# Design review: an antibody Fv against plastocyanin

The target is plastocyanin from Pseudomonadota, possibly a single domain of it: MTPVFSTLVRAASLVLGSTGLLFAFADAALADDSRTFTVVNGTSLPIRQIIVSPHDQSQWGPNLLRVPLLQPGQSHTVTVPPSFTDCNQDIKVAFEGIDAQPVWEYLNICNLRRIKLQYDAMSGVPLASYDE

Starting Fv, numbered sequentially along its heavy (H:) and light (L:) chains: VH: QVQLQQSGAELARPGASVKLSCKASGYTFTDYFISWVKQRTGQGLEWIGENVPGTGDAYHNEKFRGKATLTADKSSSTAYVQLSSLTSEDSAVYFCARLDYYITLDYWGQGTLVTVSA VL: DVLMTQTPLSLPVSLGDQASISCRSSQSLVDINGNTYLEWYLQKPGQSPKLLIYKVSNRYSGVPDRFSGSGSGTDFTLKISRVEAEDLGVYYCFQFTHVPPTFGGGTKLEIK

Predicted starting complex, target first:
Amino acid sequence: MTPVFSTLVRAASLVLGSTGLLFAFADAALADDSRTFTVVNGTSLPIRQIIVSPHDQSQWGPNLLRVPLLQPGQSHTVTVPPSFTDCNQDIKVAFEGIDAQPVWEYLNICNLRRIKLQYDAMSGVPLASYDE
Amino acid sequence: QVQLQQSGAELARPGASVKLSCKASGYTFTDYFISWVKQRTGQGLEWIGENVPGTGDAYHNEKFRGKATLTADKSSSTAYVQLSSLTSEDSAVYFCARLDYYITLDYWGQGTLVTVSA
Amino acid sequence: DVLMTQTPLSLPVSLGDQASISCRSSQSLVDINGNTYLEWYLQKPGQSPKLLIYKVSNRYSGVPDRFSGSGSGTDFTLKISRVEAEDLGVYYCFQFTHVPPTFGGGTKLEIK
Repeated sequence: MTPVFSTLVRAASLVLGSTGLLFAFADAALADDSRTFTVVNGTSLPIRQIIVSPHDQSQWGPNLLRVPLLQPGQSHTVTVPPSFTDCNQDIKVAFEGIDAQPVWEYLNICNLRRIKLQYDAMSGVPLASYDE
Repeated sequence: QVQLQQSGAELARPGASVKLSCKASGYTFTDYFISWVKQRTGQGLEWIGENVPGTGDAYHNEKFRGKATLTADKSSSTAYVQLSSLTSEDSAVYFCARLDYYITLDYWGQGTLVTVSA
Repeated sequence: DVLMTQTPLSLPVSLGDQASISCRSSQSLVDINGNTYLEWYLQKPGQSPKLLIYKVSNRYSGVPDRFSGSGSGTDFTLKISRVEAEDLGVYYCFQFTHVPPTFGGGTKLEIK
């Protein structure tokens, strides 16, 4: 889901008549290359680790969480190290209470602002919704 | 030439508040966290918490919750720690340091001395 | 919180000696992927700390090869193969694996 026209066109065209006028132009332009994005725990389990790797390389970095647990519904901002030059990354999490470590694949973190992680423990299927 | 320039020494009375600054240059401010570290004379180093400049979030060592308030201003590339309800226990040098996620605290400011005396 | 215990507290040396500083943690510093986030810093008098070693054994850019780090789990060592005057100061170990990150109490390297 890549709302490219919504980022640029809305900032230029629609903000004159919309609520959120002060916010839409400046923040959208400044956030698109920060390698910083918000992770929302959209699962039913506390997350204890969030790590990233360049897509399909299994070169996982250190835990990006700065709290012991990210509770369901909570969000946490992560910054990926500049030494990761690839924009396409995989995200792996570890939960409190189960051993599964699901992976969300092929995310463009150079454009990513926010991702909501969803996981059905019965089916083992990771799902996400995100803004770029 | 990454540089973290900290504000000057503070002399304060018990019960007052002070706000310390850490101005970053030579890199993209929103790409890194800024950690704050306390060093009391004759004692070691304590991690206070960190700013997330990209979002304005902050994460605190629980020992400093209520004592230290961490903020950041993206437009000036400056991180702040405000120390409230000062006591003699708050007399220390306060460092800011840039957190490179793989390497940890790779660049440090010069430190700001805070002296709390009656 | 993870307690980081350094020994010795003070280490008097002659220039050219080998030096060895120990750091022990109250919990394993190995994360779920097998990585160990244990660092060493040097603070010279009147200065801020400077990073020497990260992830147990990796020398930071510009750090001389006479510095080496080793260890695993809960036991870690910093070695200086031949002490020079610029190496004098207080050495701190630091763990980043667990929240909150914590420092050791320091080891002062000083002239005998």

All structures and binding outcomes described here come from computation, not measurement.

## Step 1: H:I103→L

The first substitution replaces H:I103 in CDR-H3 with its isomer, leucine. The starting Fv has no reliable placement on the target, so the isoleucine's contacts are unknown.

The variant is predicted to bind far better and becomes the parent sequence. It takes a defined position, with H:L103 against the target's P62 (target residues carry no prefix). Leucine branches farther from the backbone than isoleucine, which may let the loop fit more closely around the proline ring.

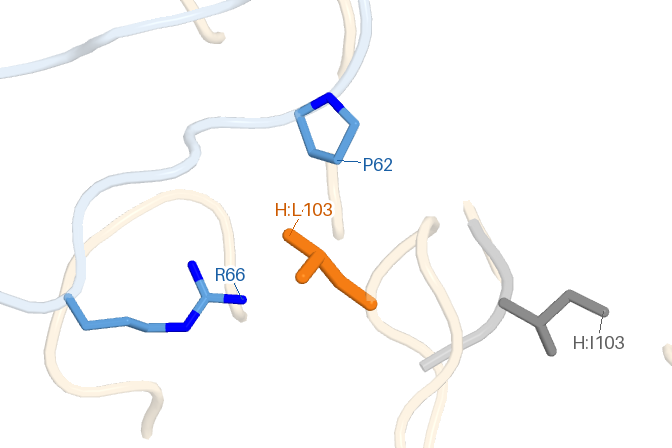
H:I103→L near target P62 and R66, with the old binder overlaid on the new pose, the old side chain gray, the new one orange and target residues blue. Dashes in these pictures mark polar contacts in a single prediction; some don't hold up in repeat predictions, and the text doesn't count them.

## Step 2: L:P100→V

Valine replaces L:P100, a CDR-L3 proline with no consistent target contact.

Predicted binding is reduced, and the parent sequence stays. L:V100 only grazes P68. In the heavy chain, H:F33 gains R66 and H:T55 gains T77, while H:V52 loses T79 and H:Y102 loses F84. Proline restricts the backbone, so its removal may alter how this particular parent sits on the target.

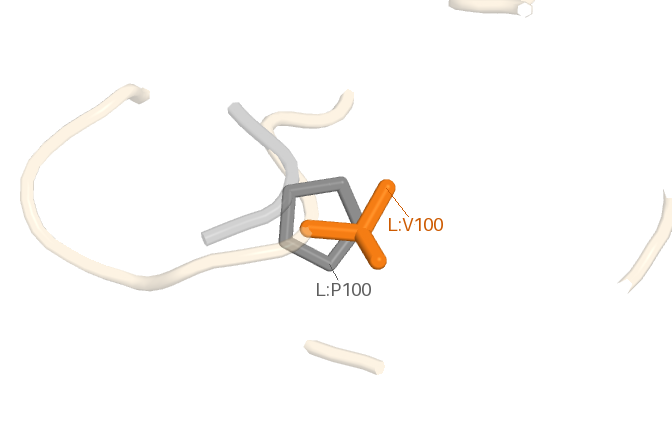
L:P100→V, with no target residue near enough to be drawn.

## Step 3: H:F33→H, H:E50→Y and H:L99→H

All three heavy-chain CDRs change together. In the parent, H:F33 rests against T79, H:E50 lies along R66 and forms a salt bridge with it, and H:L99 brushes the same arginine.

By the model, this variant is far less likely to bind, and it is dropped. It cannot be placed reliably, so there are no new contacts to inspect. Remodelling so much of the surface around R66 may be too disruptive, but no single substitution can be blamed.

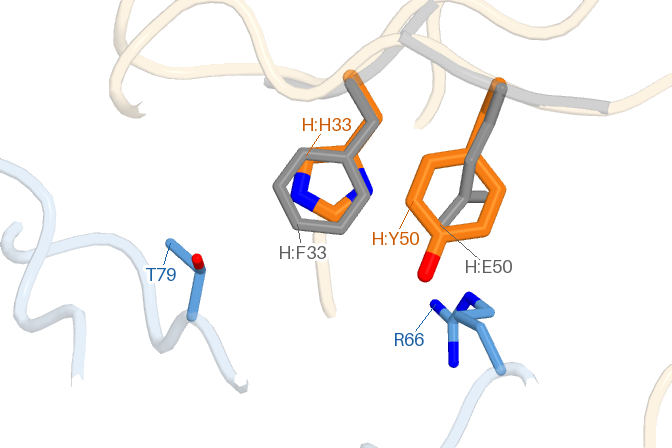
H:E50→Y and H:F33→H beside target R66 and T79, with the variant overlaid on the parent's pose.

## Step 4: H:T55→I and L:V99→L

Both substitutions add nonpolar bulk. H:T55 in CDR-H2 touches T36, and L:V99 in CDR-L3 sits against R66 and V67.

The pair is expected to reduce affinity sharply and is not kept. No dependable binding arrangement emerges. Leucine may crowd the target loop that valine fits against, or isoleucine may suit the polar T36 poorly; this step cannot separate the two.

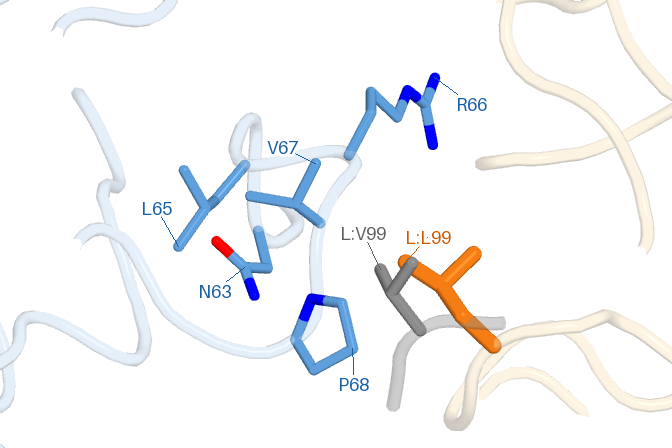
L:V99→L beside target N63, L65, R66, V67 and P68.

## Step 5: H:V52→Y, H:Y102→W and L:N33→E

Larger aromatics enter CDR-H2 and CDR-H3, and an acid enters CDR-L1. Beforehand, H:V52 contacts T79, H:Y102 contacts F84 and L:N33 contacts W60.

Predicted binding is improved, and all three substitutions join the parent sequence. L:E33 keeps W60, adds I51 and forms a salt bridge with K92. H:Y52 still meets T79, while H:W102 lies against G61 and P62. Elsewhere, H:F33 moves from T79 to R66 and H:Y101 gains L64. H:D57 makes a hydrogen bond to T77 as H:Y59 loses one to that residue's backbone.

The new charge pair is a plausible contributor, as is a broad indole covering a glycine–proline stretch. Their separate effects are unknown.

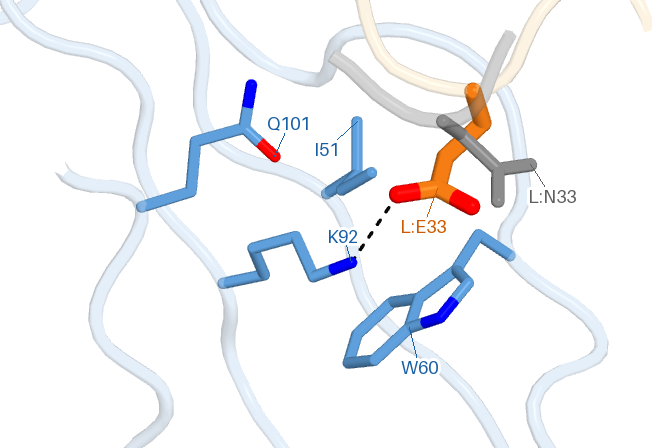
L:N33→E among target I51, W60, K92 and Q101.

## Step 6: H:T55→V and L:I32→K

H:T55, next to T36, trades its hydroxyl for a methyl group. Lysine replaces L:I32, which nestles among Q49, I51, K92 and A94 on the target's strands and Q101 in a loop.

This variant is predicted to bind worse, so the parent is retained. H:V55 still touches T36, and H:F33 swings from R66 back to T79. L:K32 keeps only Q49 from the original patch and brings its positive charge close to R48. Lost packing and repulsion are the likeliest explanation, although the heavy-chain substitution may contribute.

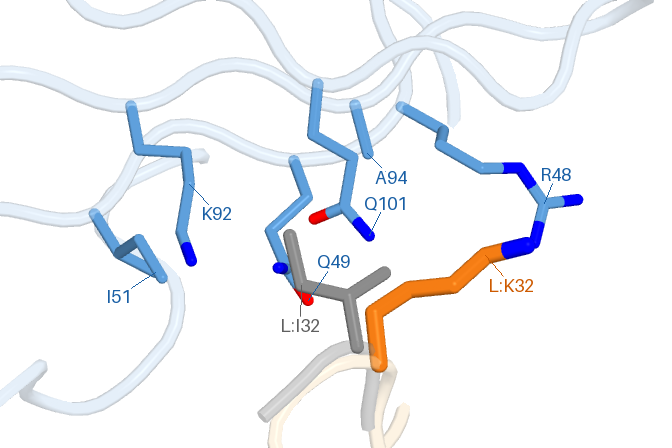
L:I32→K with target R48, Q49, I51, K92, A94 and Q101.

## Step 7: L:D31→E and L:H98→F

L:D31 in CDR-L1 makes only glancing contact with Q49 and G61. L:H98 in CDR-L3 has no lasting partner on the target.

Together, the substitutions are expected to enhance affinity, and both are carried forward. L:E31 forms a hydrogen bond with Q49, probably because the extra methylene extends its reach. L:F98 has no settled target contact either, and L:F96 loses its contact with R66. The hydrogen bond is the visible gain, but an indirect effect of the new phenylalanine remains possible.

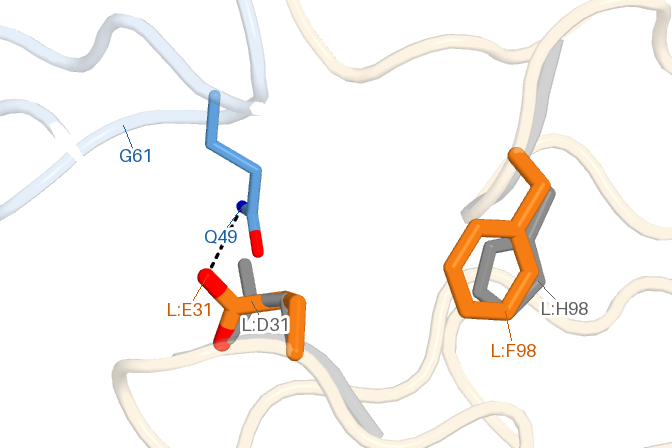
L:D31→E and L:H98→F with target Q49 and G61.

## Step 8: H:D31→G, H:F33→G and L:I32→G

Glycine removes three side chains: H:D31 against P82, H:F33 against R66, and L:I32 in the patch around I51 and A94.

The result is less likely to bind, by the model, and is set aside. H:G31 skims T79, P81 and P82, H:G33 holds no stable contact, and L:G32 just reaches Q49. The Fv shifts: H:T28 meets P82, H:T55 meets T77, H:Y52 leaves T79 for R66, and L:E33 loses I51. These new contacts apparently fail to offset the missing side chains, and more flexible loops may add to the cost.

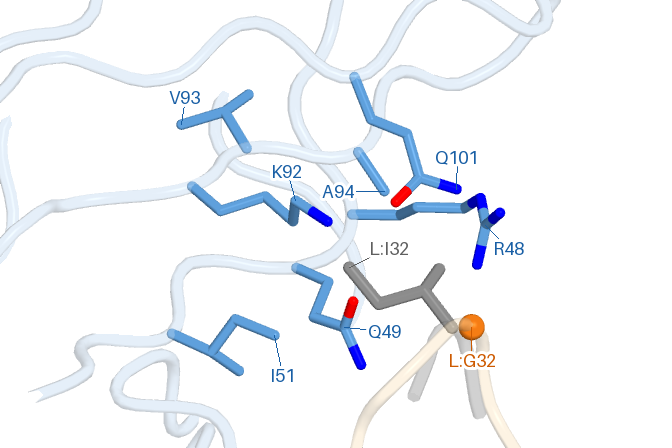
L:I32→G with the surrounding target residues, including Q49, I51, K92, A94 and Q101.

## Step 9: L:N35→H and L:P100→V

Histidine replaces L:N35, which lightly touches W60, and valine again replaces L:P100, which has no persistent target contact.

Predicted binding is essentially unchanged, and the parent sequence stands. L:H35 touches W60 just as lightly, and L:V100 finds no regular partner. The penalty from step 2 does not recur, so the cost of losing this proline seems to depend on the surrounding sequence.

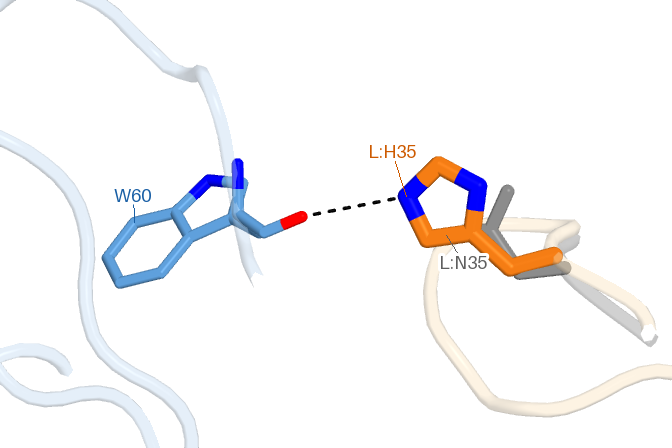
L:N35→H beside target W60.

## Step 10: H:D31→N

H:D31, which rests on P82 from CDR-H1, becomes a neutral amide of similar size.

The variant is predicted to bind about as well as the parent and is not adopted. H:N31 preserves the P82 contact, suggesting that the negative charge matters little here.

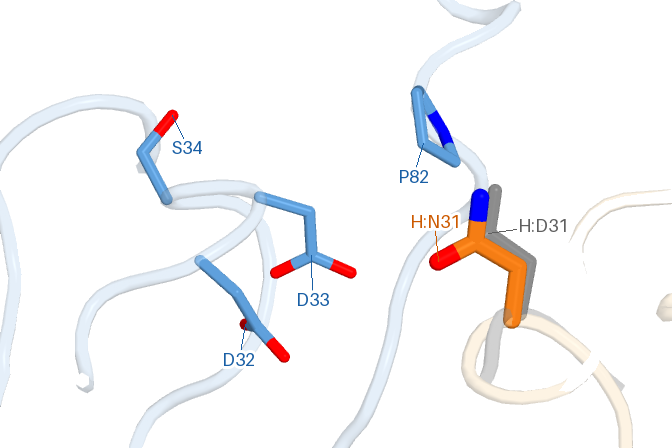
H:D31→N near target D32, D33, S34 and P82.

## Step 11: H:F33→D and L:N35→H

An acid replaces the H:F33 ring that lies against R66. Histidine again replaces L:N35 at the fringe of W60.

Little change in affinity is expected, and neither substitution is kept. H:D33 forms a salt bridge with R66, while L:H35 remains marginal to W60. H:Y52 exchanges T79 for R66 and T77, and H:D57 settles against T77. Arginine can pair with a carboxylate or lie against an aromatic ring, so one interaction may roughly replace the other.

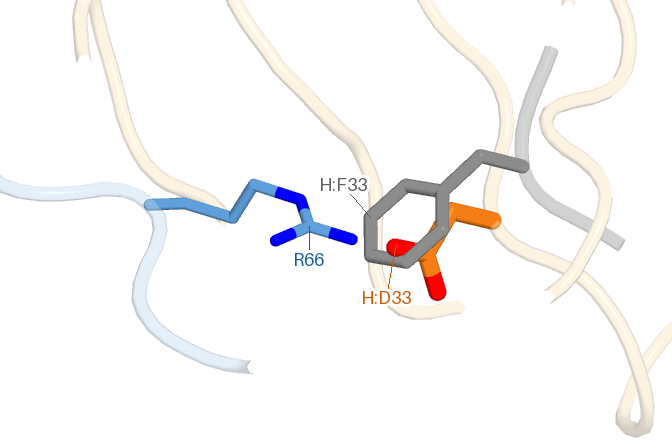
H:F33→D beside target R66.

## Step 12: L:I32→G and L:E33→D

Adjacent CDR-L1 residues shrink. L:I32 occupies the patch around I51 and A94, while L:E33 lies against I51 and W60 and pairs with K92.

Predicted binding is greatly reduced, leaving the parent in place. L:G32 merely brushes Q49 and Q101. L:D33 loses the salt bridge and makes only faint contacts with Q49, I51 and W60 through P62. L:E31 gives up its hydrogen bond to Q49 for a salt bridge with R48.

Step 8 includes the same glycine with a smaller penalty, which hints that aspartate is too short at L:33. The other substitutions in that step make the comparison inexact.

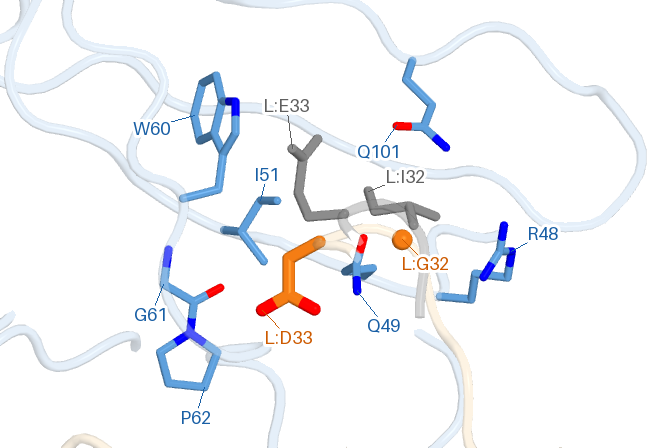
L:I32→G and L:E33→D with target R48, Q49, I51, W60, G61, P62 and Q101.

## Step 13: H:Y59→Q, H:L103→R and L:I32→T

Three packing residues become more polar. H:Y59 spans R66, V67 and H76, H:L103 meets P62, and L:I32 covers the patch around I51 and A94.

The combination is predicted to bind far worse and is discarded. No trustworthy pose remains. Weakening nonpolar contact in separate regions at once is a reasonable explanation, though each substitution's share is unknown.

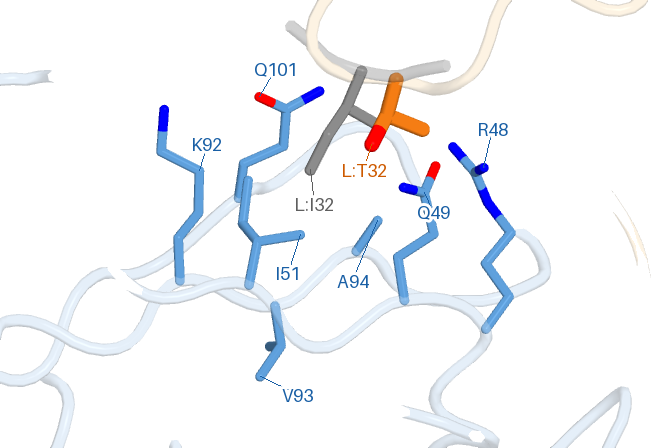
L:I32→T near target Q49, I51, K92, A94 and Q101, with the variant overlaid on the parent's pose.

## Step 14: H:E50→Y and H:D57→F

Two CDR-H2 acids become aromatic. H:E50 holds a salt bridge with R66, while H:D57 has only a slight contact with T77 in this parent.

By the model, binding is about as likely as before, and the parent sequence is kept. H:Y50 lies along R66 and hydrogen-bonds to its backbone. H:F57 covers R66, V67 and H76, while H:Y59 gives up R66 and H76 and gains P68. H:Y52 loses T79, and H:Y101 picks up T79 and P82.

The new packing and hydrogen bond may compensate for the lost salt bridge. H:E50→Y, also part of step 3, is therefore tolerated in this setting.

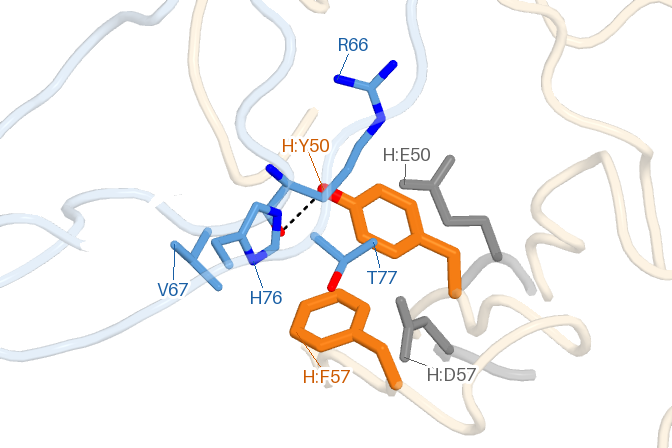
H:D57→F and H:E50→Y with target R66, V67, H76 and T77.

## Step 15: H:F33→V, L:E31→Y and L:N35→R

H:F33, against R66, becomes smaller. Tyrosine replaces L:E31, the hydrogen-bond partner of Q49, and arginine replaces L:N35 at the edge of W60.

A large reduction in affinity is expected, and the variant is rejected. Its placement is too uncertain for contacts to explain the result. One possibility is that a bulkier, more positive CDR-L1 fits poorly against a surface bearing R48 and K92; losing the H:F33 ring may also matter.

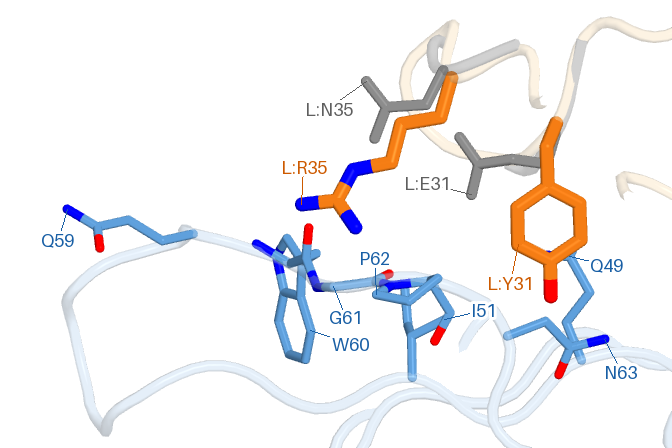
L:N35→R and L:E31→Y near target Q49, I51 and Q59 through N63, with the variant overlaid on the parent's pose.

## The resulting design

The best design overall is the parent sequence established in step 7. It carries H:V52→Y, H:Y102→W, H:I103→L, L:D31→E, L:N33→E and L:H98→F. It is predicted to bind far better than the starting Fv, with a confidently modelled interface.

Final sequence: VH: QVQLQQSGAELARPGASVKLSCKASGYTFTDYFISWVKQRTGQGLEWIGENYPGTGDAYHNEKFRGKATLTADKSSSTAYVQLSSLTSEDSAVYFCARLDYWLTLDYWGQGTLVTVSA VL: DVLMTQTPLSLPVSLGDQASISCRSSQSLVEIEGNTYLEWYLQKPGQSPKLLIYKVSNRYSGVPDRFSGSGSGTDFTLKISRVEAEDLGVYYCFQFTFVPPTFGGGTKLEIK

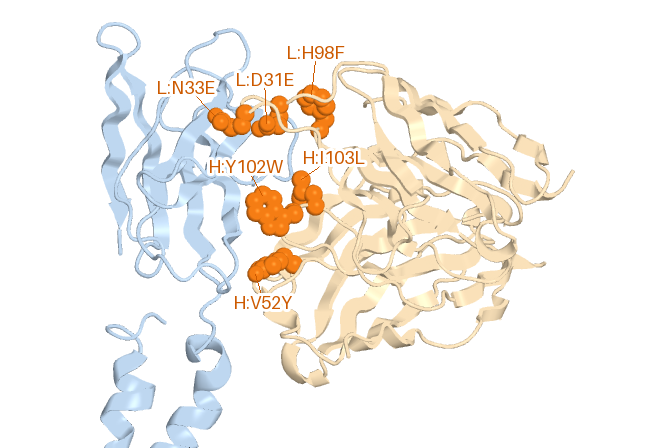
The whole final complex, with the target pale blue, the binder pale orange and side chains that differ from the start as orange spheres.

## What this target wants from a binder

The predictions favor nonpolar and aromatic coverage of the target's P62. Leucine at H:103 has the clearest support, as the only substitution to improve predicted binding when made alone. H:W102, H:Y101 and L:Y37 surround the same proline, with H:Y101 extending to L64, P81 and F84, although neither tyrosine is tested by substitution.

Against the target's strands, they favor a CDR-L1 with isoleucine between two glutamates. L:E31 reaches Q49, L:I32 fills the patch around I51 and A94, and L:E33 pairs with K92. Every variant lacking L:I32 is predicted to bind worse, though each carries other substitutions too.

Around R66, the model accepts more than one chemistry. H:F33, H:E50, H:Y59 and L:V99 supply the contacts, but aspartate at H:33, or tyrosine at H:50 with phenylalanine at H:57, appears in variants with similar predicted binding. H:Y52 and H:T55 extend the interface to T79 and T36. At the margins, asparagine at H:31 and histidine at L:35 are tolerated without a predicted gain.

The predictions argue against shortening L:I32 and L:E33, adding lysine or arginine to CDR-L1, and making several packing residues polar or glycine at once. They also disfavor enlarging H:T55 and L:V99 together. These cautions rest on combined substitutions, so they apply most firmly to those combinations.